# Reshaping a nanobody against UPF0102 protein IL0423

The target was UPF0102 protein IL0423 from Idiomarina.

Target sequence: MQEVVTGKRAELLSAEFLKKNNLTIICKNYRIDGGEVDIIARDGHYWVFCEVKFRDDESFAAVIEQIQPQQCRRIRYTARHYLLSNNIDEHTAAIRFDVIAIVGQPTKIEWFKDAF

Starting nanobody: EVQLVESGGGLVQPGGSLTLSCAASGFTSSIGIRAWYRQAPGKKRELVAGITRGGSPYYADSVKGRFTISRDNAKNSVYLQMNSLRAEDTAVYYCAAFSVGLGPSERSGRYWGQGTLVTVSS

Computed backbone of the complex, before any changes:
Amino acid sequence: MQEVVTGKRAELLSAEFLKKNNLTIICKNYRIDGGEVDIIARDGHYWVFCEVKFRDDESFAAVIEQIQPQQCRRIRYTARHYLLSNNIDEHTAAIRFDVIAIVGQPTKIEWFKDAF
Amino acid sequence: EVQLVESGGGLVQPGGSLTLSCAASGFTSSIGIRAWYRQAPGKKRELVAGITRGGSPYYADSVKGRFTISRDNAKNSVYLQMNSLRAEDTAVYYCAAFSVGLGPSERSGRYWGQGTLVTVSS
Repeated sequence: MQEVVTGKRAELLSAEFLKKNNLTIICKNYRIDGGEVDIIARDGHYWVFCEVKFRDDESFAAVIEQIQPQQCRRIRYTARHYLLSNNIDEHTAAIRFDVIAIVGQPTKIEWFKDAF
Repeated sequence: EVQLVESGGGLVQPGGSLTLSCAASGFTSSIGIRAWYRQAPGKKRELVAGITRGGSPYYADSVKGRFTISRDNAKNSVYLQMNSLRAEDTAVYYCAAFSVGLGPSERSGRYWGQGTLVTVSS
């Protein structure tokens, strides 16, 4: 019997899913003034900045329709701050922005690579 | 400005196949998601399939296993291969593009083609 999935559990499930897919989790819940990135990971030479989207059930519109441009800009801004703060040259680094969509009931995980 | 032009619609018999194409032009570098929607008479427009720049597809349950979305980023084009067509697939099919990272987001963040009619009938 699966537990009811919450937002916190959605982030945990997403991190475990990424690990199973051979990504290395670097940081979770990276925050600055002006933004947050839910998960920062490495996929080979890619720096992956991942947004986790949670829904209680499958009655909603597709997660692709839920991606808001303002949120994307904040995530990109936050990612640039992370790269600069860690002396990573954004002009030579391979960078990707992914979305992981989690449905709580029944639990379903979808991974949208390079979504924004 | 982004412009989307659909093609490939037509009349097809049940069980048949059809390929829809959608070419994008204009300022396309900010488009992350390409999608196909459809609207049957008397029904709401519904998402059929989508695909990210990285090639991750999404399918509505009603078309899963029968339709395949694909994307050619070099040609700025997206395709919908429709197999095992049924009468219920009859609709006007619309190509859509979602622009991310641009300024005014609500109106200019979603672009639509004019639609191409698909009719599945004996």

All structures and outcomes here were computed, and none was measured at the bench.

## Step 1: isoleucine 33 to threonine, tyrosine 58 to methionine, glycine 103 to glutamate

The binder's Ile33 (CDR1) and Tyr58 (CDR2) both leaned on target Ile64, while Gly103 (CDR3) grazed target Arg73. The three replacements were predicted to weaken binding. No reliable pose emerged, perhaps because Ile64 lost some of its hydrophobic cover.

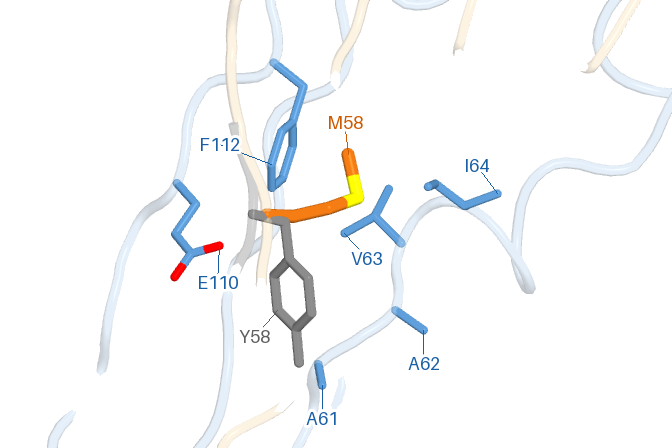
Tyrosine 58 to methionine near target Ala62 and Ile64, with the old side chain gray, the new orange and the target blue. Dashes in these pictures mark polar contacts in a single prediction; the discussion ignores those that don't recur across predictions.

## Step 2: glycine 54 to arginine, serine 105 to glycine, arginine 110 to tryptophan

Gly54 (CDR2) brushed target Lys113 and Asp114. In CDR3, Ser105 had no lasting contact, and Arg110 hydrogen-bonded to the backbone of target Glu65. The set was a large predicted loss for binding. Without a trustworthy complex, no single replacement could be blamed.

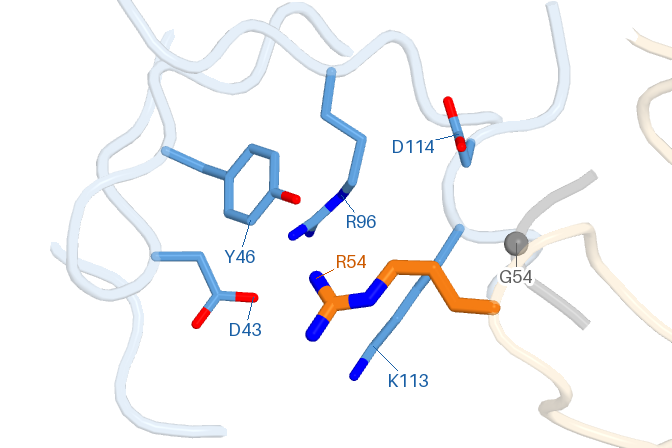
Glycine 54 to arginine beside target Tyr46, Lys113 and Asp114.

## Step 3: proline 57 to threonine, leucine 102 to arginine

Pro57 (CDR2) lightly touched target Phe112, as Leu102 (CDR3) did target Arg73. Against the parent, still the starting design, this variant won on predicted affinity and took its place.

Thr57 stayed peripheral, but Arg102 lay against target Arg76 despite their like charges. Binder Val100 also gained packing and a backbone hydrogen bond with Arg76, and binder Phe98 reached target Gln68. A reseated CDR3 may explain the gain.

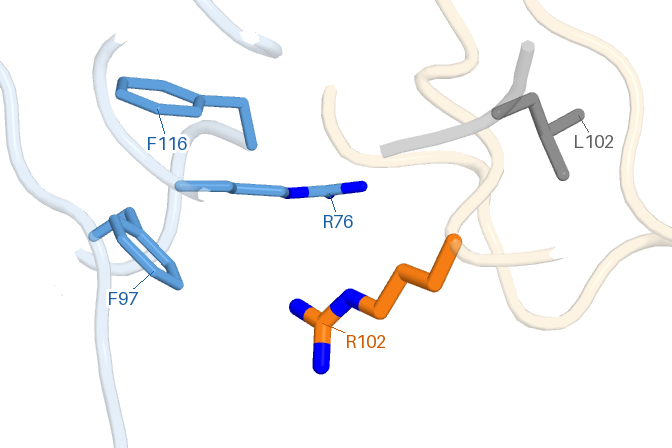
Leucine 102 to arginine near target Arg76 and Phe116, with the old binder superposed on the new pose.

## Step 4: arginine 34 to methionine, serine 108 to glycine

Arg34 (CDR1) had no stable target contact, while Ser108 (CDR3) hydrogen-bonded to target Arg73. With both replacements, the modelled binder gripped better and became the parent.

Met34 stayed off the target, and Gly108 only skimmed target Pro69. Binder Val100 moved its backbone hydrogen bond to target Arg73 and added packing there and on Phe116, while binder Arg102 left target Arg76. A more flexible loop may have eased that repulsion, though Met34 could also have contributed.

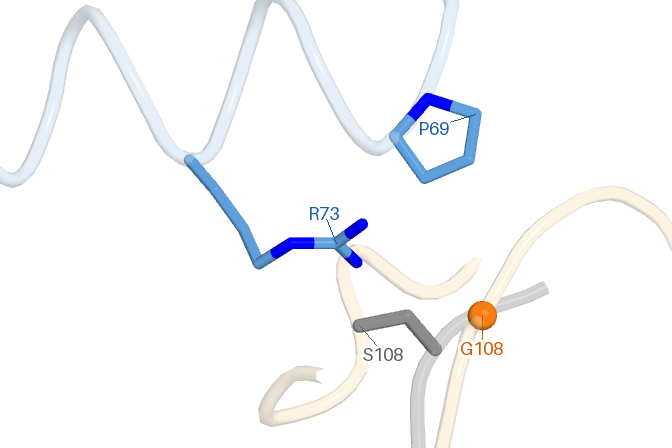
Serine 108 to glycine beside target Pro69 and Arg73.

## Step 5: serine 56 to lysine, glycine 109 to asparagine

Ser56 (CDR2) hydrogen-bonded to the target backbone at Trp111 and Lys113 and rested on Phe112 between them. Gly109 (CDR3) grazed target Pro69. When both were replaced, predicted binding went down sharply, leaving no dependable pose. Lysine was probably too long to reproduce the serine's close hydrogen bonds.

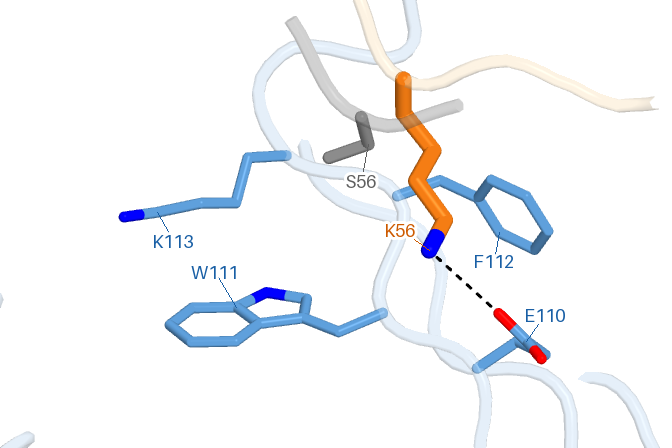
Serine 56 to lysine beside target Trp111, Phe112 and Lys113.

## Step 6: glycine 54 to tyrosine, glycine 108 to tryptophan

Gly54 shared a main-chain hydrogen bond with target Lys113, and Gly108 skimmed target Pro69. Set against the parent, the variant's computed binding was far inferior. Its placement was uncertain, but either ring could have crowded the interface or restricted a loop that needed glycine.

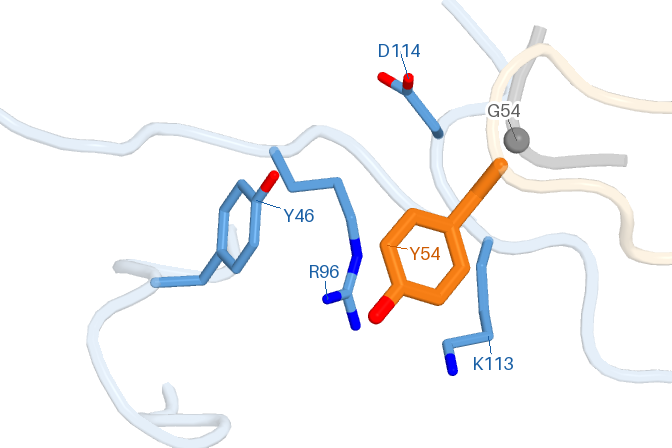
Glycine 54 to tyrosine near target Tyr46, Lys113 and Asp114.

## Step 7: threonine 52 to tyrosine, tyrosine 58 to phenylalanine

Thr52 (CDR2) nestled against target Phe112 and Ala115 and hydrogen-bonded to the Lys113 backbone. Tyr58 covered target Phe60, Ala61 and Ile64. The pair of replacements was predicted to weaken binding greatly. No convincing complex formed; a ring may have overfilled the threonine's niche, though losing the Tyr58 hydroxyl could also have mattered.

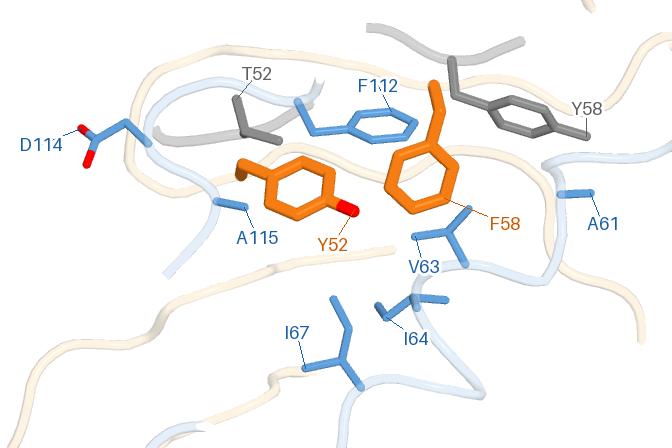
Threonine 52 to tyrosine and tyrosine 58 to phenylalanine around target Ile64, Phe112 and Ala115.

## Step 8: serine 56 to alanine, tyrosine 58 to methionine, valine 100 to leucine

Ser56 held the target backbone, Tyr58 covered target Ile64, and Val100 (CDR3) fitted against target Cys72, Arg73 and Phe116. Replacing them was a heavy loss for modelled binding. The pose was unresolved, plausibly because a hydroxyl, a ring and a compact branched side chain all went at once.

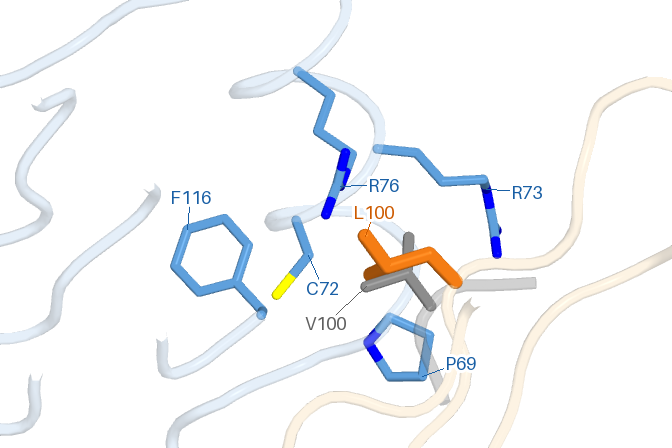
Valine 100 to leucine among target Cys72, Arg73 and Phe116.

## Step 9: glycine 54 to arginine, tyrosine 58 to phenylalanine

Gly54 paired with the backbone of target Lys113, and Tyr58 lay on target Phe60, Ala61 and Ile64. Against the parent, the variant lost badly on predicted affinity.

Arg54 hydrogen-bonded to target Tyr46 but approached the positive target Arg96, and binder Arg53 lost its main-chain bond to target Asp114. Phe58 touched target Ile64 and Phe112. Repulsion and disturbed backbone pairing probably outweighed the new contacts.

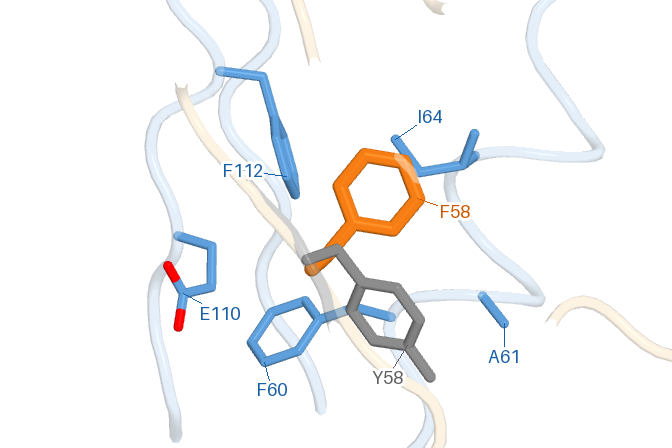
Tyrosine 58 to phenylalanine near target Phe60, Ile64 and Phe112.

## Step 10: isoleucine 33 to phenylalanine, serine 99 to asparagine, glycine 108 to aspartate

Ile33 touched target Ile64 and Ala115, while Ser99 and Gly108 in CDR3 just reached target Pro69. With these replacements, the binder was expected to grip about the same, so the parent stayed.

Phe33 kept target Ile64, Asn99 made no stable contact, and Asp108 formed a salt bridge with target Arg73. Binder Val100 shifted and lost target Phe116, so gains and losses may have cancelled.

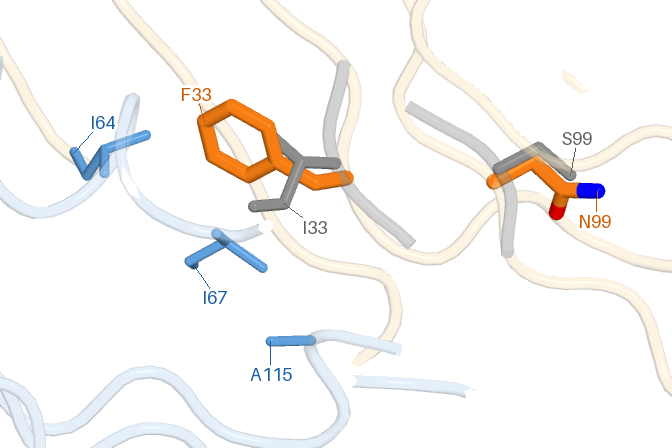
Isoleucine 33 to phenylalanine and serine 99 to asparagine, with target Ile64, Ile67 and Ala115.

## Step 11: threonine 52 to phenylalanine, arginine 53 to histidine, phenylalanine 98 to tryptophan

In CDR2, Thr52 bonded to the backbone of target Lys113, and Arg53 formed a salt bridge with target Asp114. Phe98 (CDR3) sat against target Ile67, Gln68, Pro69 and Cys72. On replacing all three, computed binding fell steeply. No credible pose remained, with added bulk and the loss of arginine's charge both plausible causes.

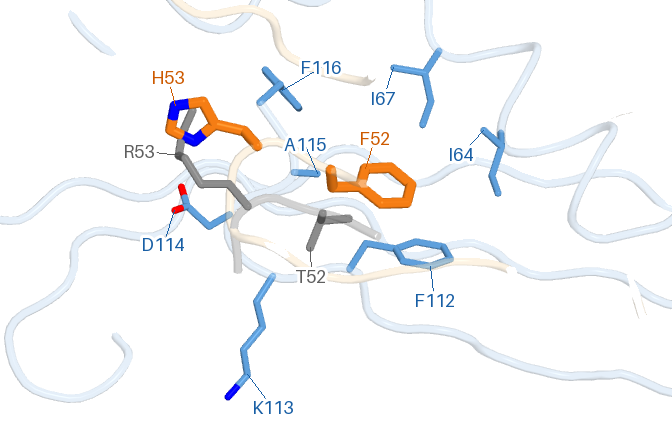
Threonine 52 to phenylalanine and arginine 53 to histidine beside target Phe112, Asp114 and Ala115.

## Step 12: threonine 52 to tryptophan, phenylalanine 98 to leucine

Thr52 occupied its niche by target Phe112, and Phe98 spanned target Ile67 to Cys72. Compared with the parent, the variant's predicted binding proved much poorer.

Trp52 reached more hydrophobic surface, including target Ile64, Ile67 and Val99. However, binder Arg53 and Gly54 lost their main-chain partners, with Gly54 switching to target Asp114, and Leu98 fell short of target Cys72. The indole seemingly pushed CDR2 out of register.

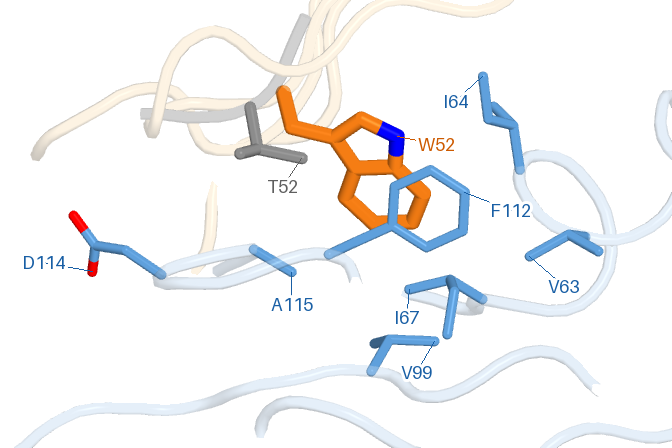
Threonine 52 to tryptophan among target Ile64, Ile67, Val99 and Phe112.

## Step 13: threonine 52 to tyrosine, tyrosine 58 to leucine

Thr52 and Tyr58 covered the target's hydrophobic surface around Phe112 and Ile64. Their replacement was predicted to weaken binding severely. There was no reliable structure to inspect, but the result again suggested that position 52 had little room for a ring.

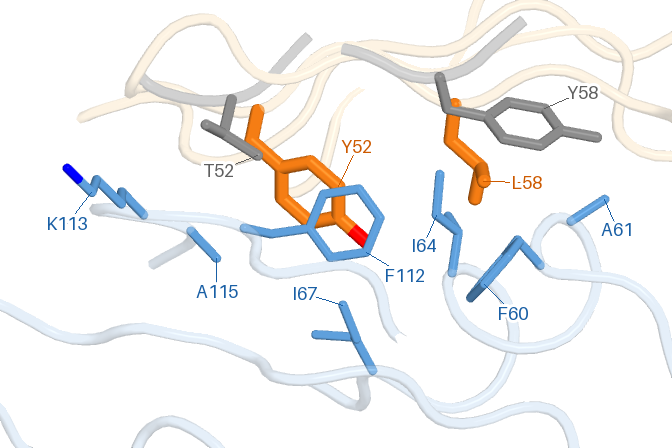
Threonine 52 to tyrosine and tyrosine 58 to leucine near target Ala61, Ile64 and Phe112.

## Step 14: glycine 54 to arginine, threonine 57 to alanine, phenylalanine 98 to leucine

Gly54 bonded to target Lys113, Thr57 brushed target Phe112, and Phe98 filled the patch around target Pro69. The combination was a major predicted loss for binding, with no settled pose. The disturbed pairing of step 9 and the reduced packing of step 12 may both have recurred.

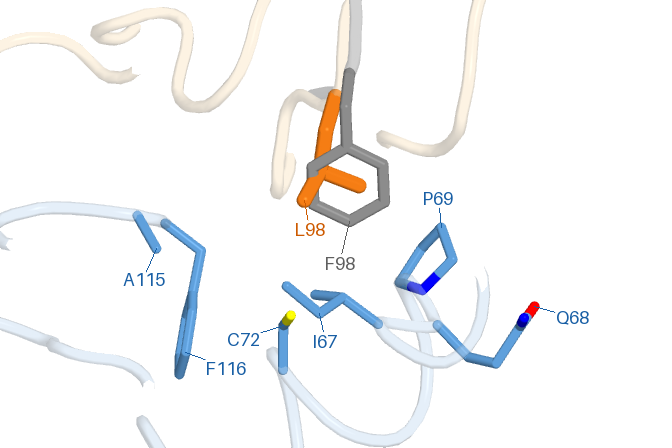
Phenylalanine 98 to leucine beside target Ile67, Pro69 and Cys72.

## Step 15: glycine 103 to aspartate, glycine 108 to serine, arginine 110 to tryptophan

In CDR3, Gly103 grazed target Arg73 and Gly108 target Pro69. Arg110 hydrogen-bonded to the target backbone at Ile64 and Ile67 and leaned on Glu65. Against the parent, this variant won on modelled affinity and was carried forward.

The restored Ser108 regained its hydrogen bond to target Arg73, but neither Asp103 nor Trp110 held a target contact, and binder Phe98 and Val100 each lost some. The contacts did not readily explain the gain, although a less positive CDR3 may have suited the target's nearby arginines.

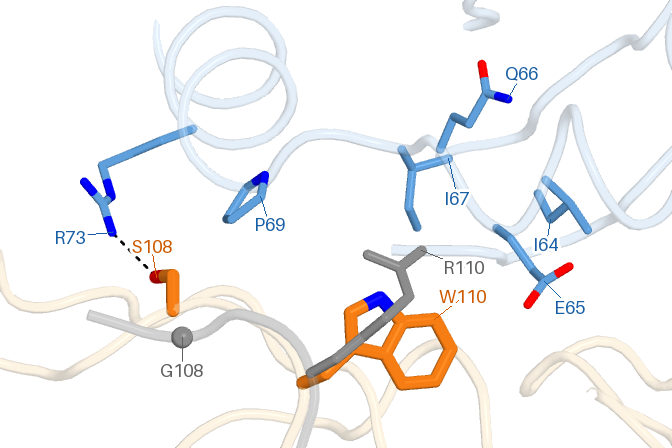
Arginine 110 to tryptophan and glycine 108 to serine, with target Ile64, Glu65, Pro69 and Arg73.

## Step 16: methionine 34 to lysine, glycine 54 to arginine, serine 105 to glycine

Of these three binder residues, only Gly54 steadily engaged the target, through the Lys113 backbone. With the replacements, the binder was predicted to grip far worse.

Lys34 and Gly105 stayed clear of the target. Arg54 again bonded to target Tyr46, while binder Arg53 again lost its main-chain bond to target Asp114. That echo of step 9 pointed to position 54 as the likely cause.

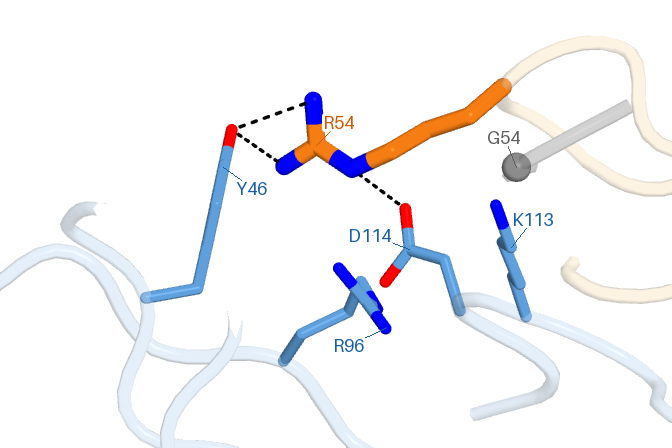
Glycine 54 to arginine near target Tyr46, Arg96 and Asp114.

## What the target wanted from a binder

The best design came from step 15 and was predicted to bind far better than the start, with a confidently modelled interface. Its new residues were Met34, Thr57, Arg102, Asp103 and Trp110.

Final sequence: EVQLVESGGGLVQPGGSLTLSCAASGFTSSIGIMAWYRQAPGKKRELVAGITRGGSTYYADSVKGRFTISRDNAKNSVYLQMNSLRAEDTAVYYCAAFSVGRDPSERSGWYWGQGTLVTVSS

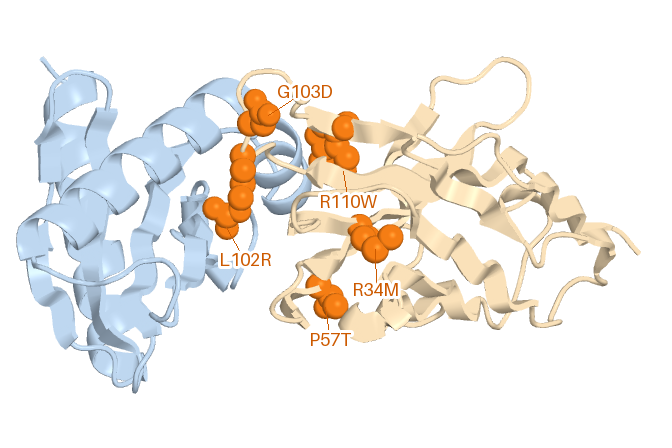
The final complex, with the target pale blue, the binder pale orange and side chains that differ from the start as orange spheres.

The predictions favored a CDR2 fitted closely to the target backbone from Trp111 to Asp114, with small hydroxyl side chains at binder positions 52 and 56, glycine at 54, and arginine at 53 for the salt bridge. They also favored hydrophobic cover, with binder Ile33 and Tyr58 over target Ile64, and the binder's aromatic Phe98 and compact Val100 around target Cys72. Framework Tyr37 and Leu47 held target Glu65, and binder Ser108 bonded to target Arg73, though glycine also served there.

The predictions argued against rings at binder position 52, large residues at 54, and giving up Ser56, Tyr58 or Phe98, although no replacement was tried alone. Gains came from the rim of the interface, with the core residues kept and the backbone pairing intact.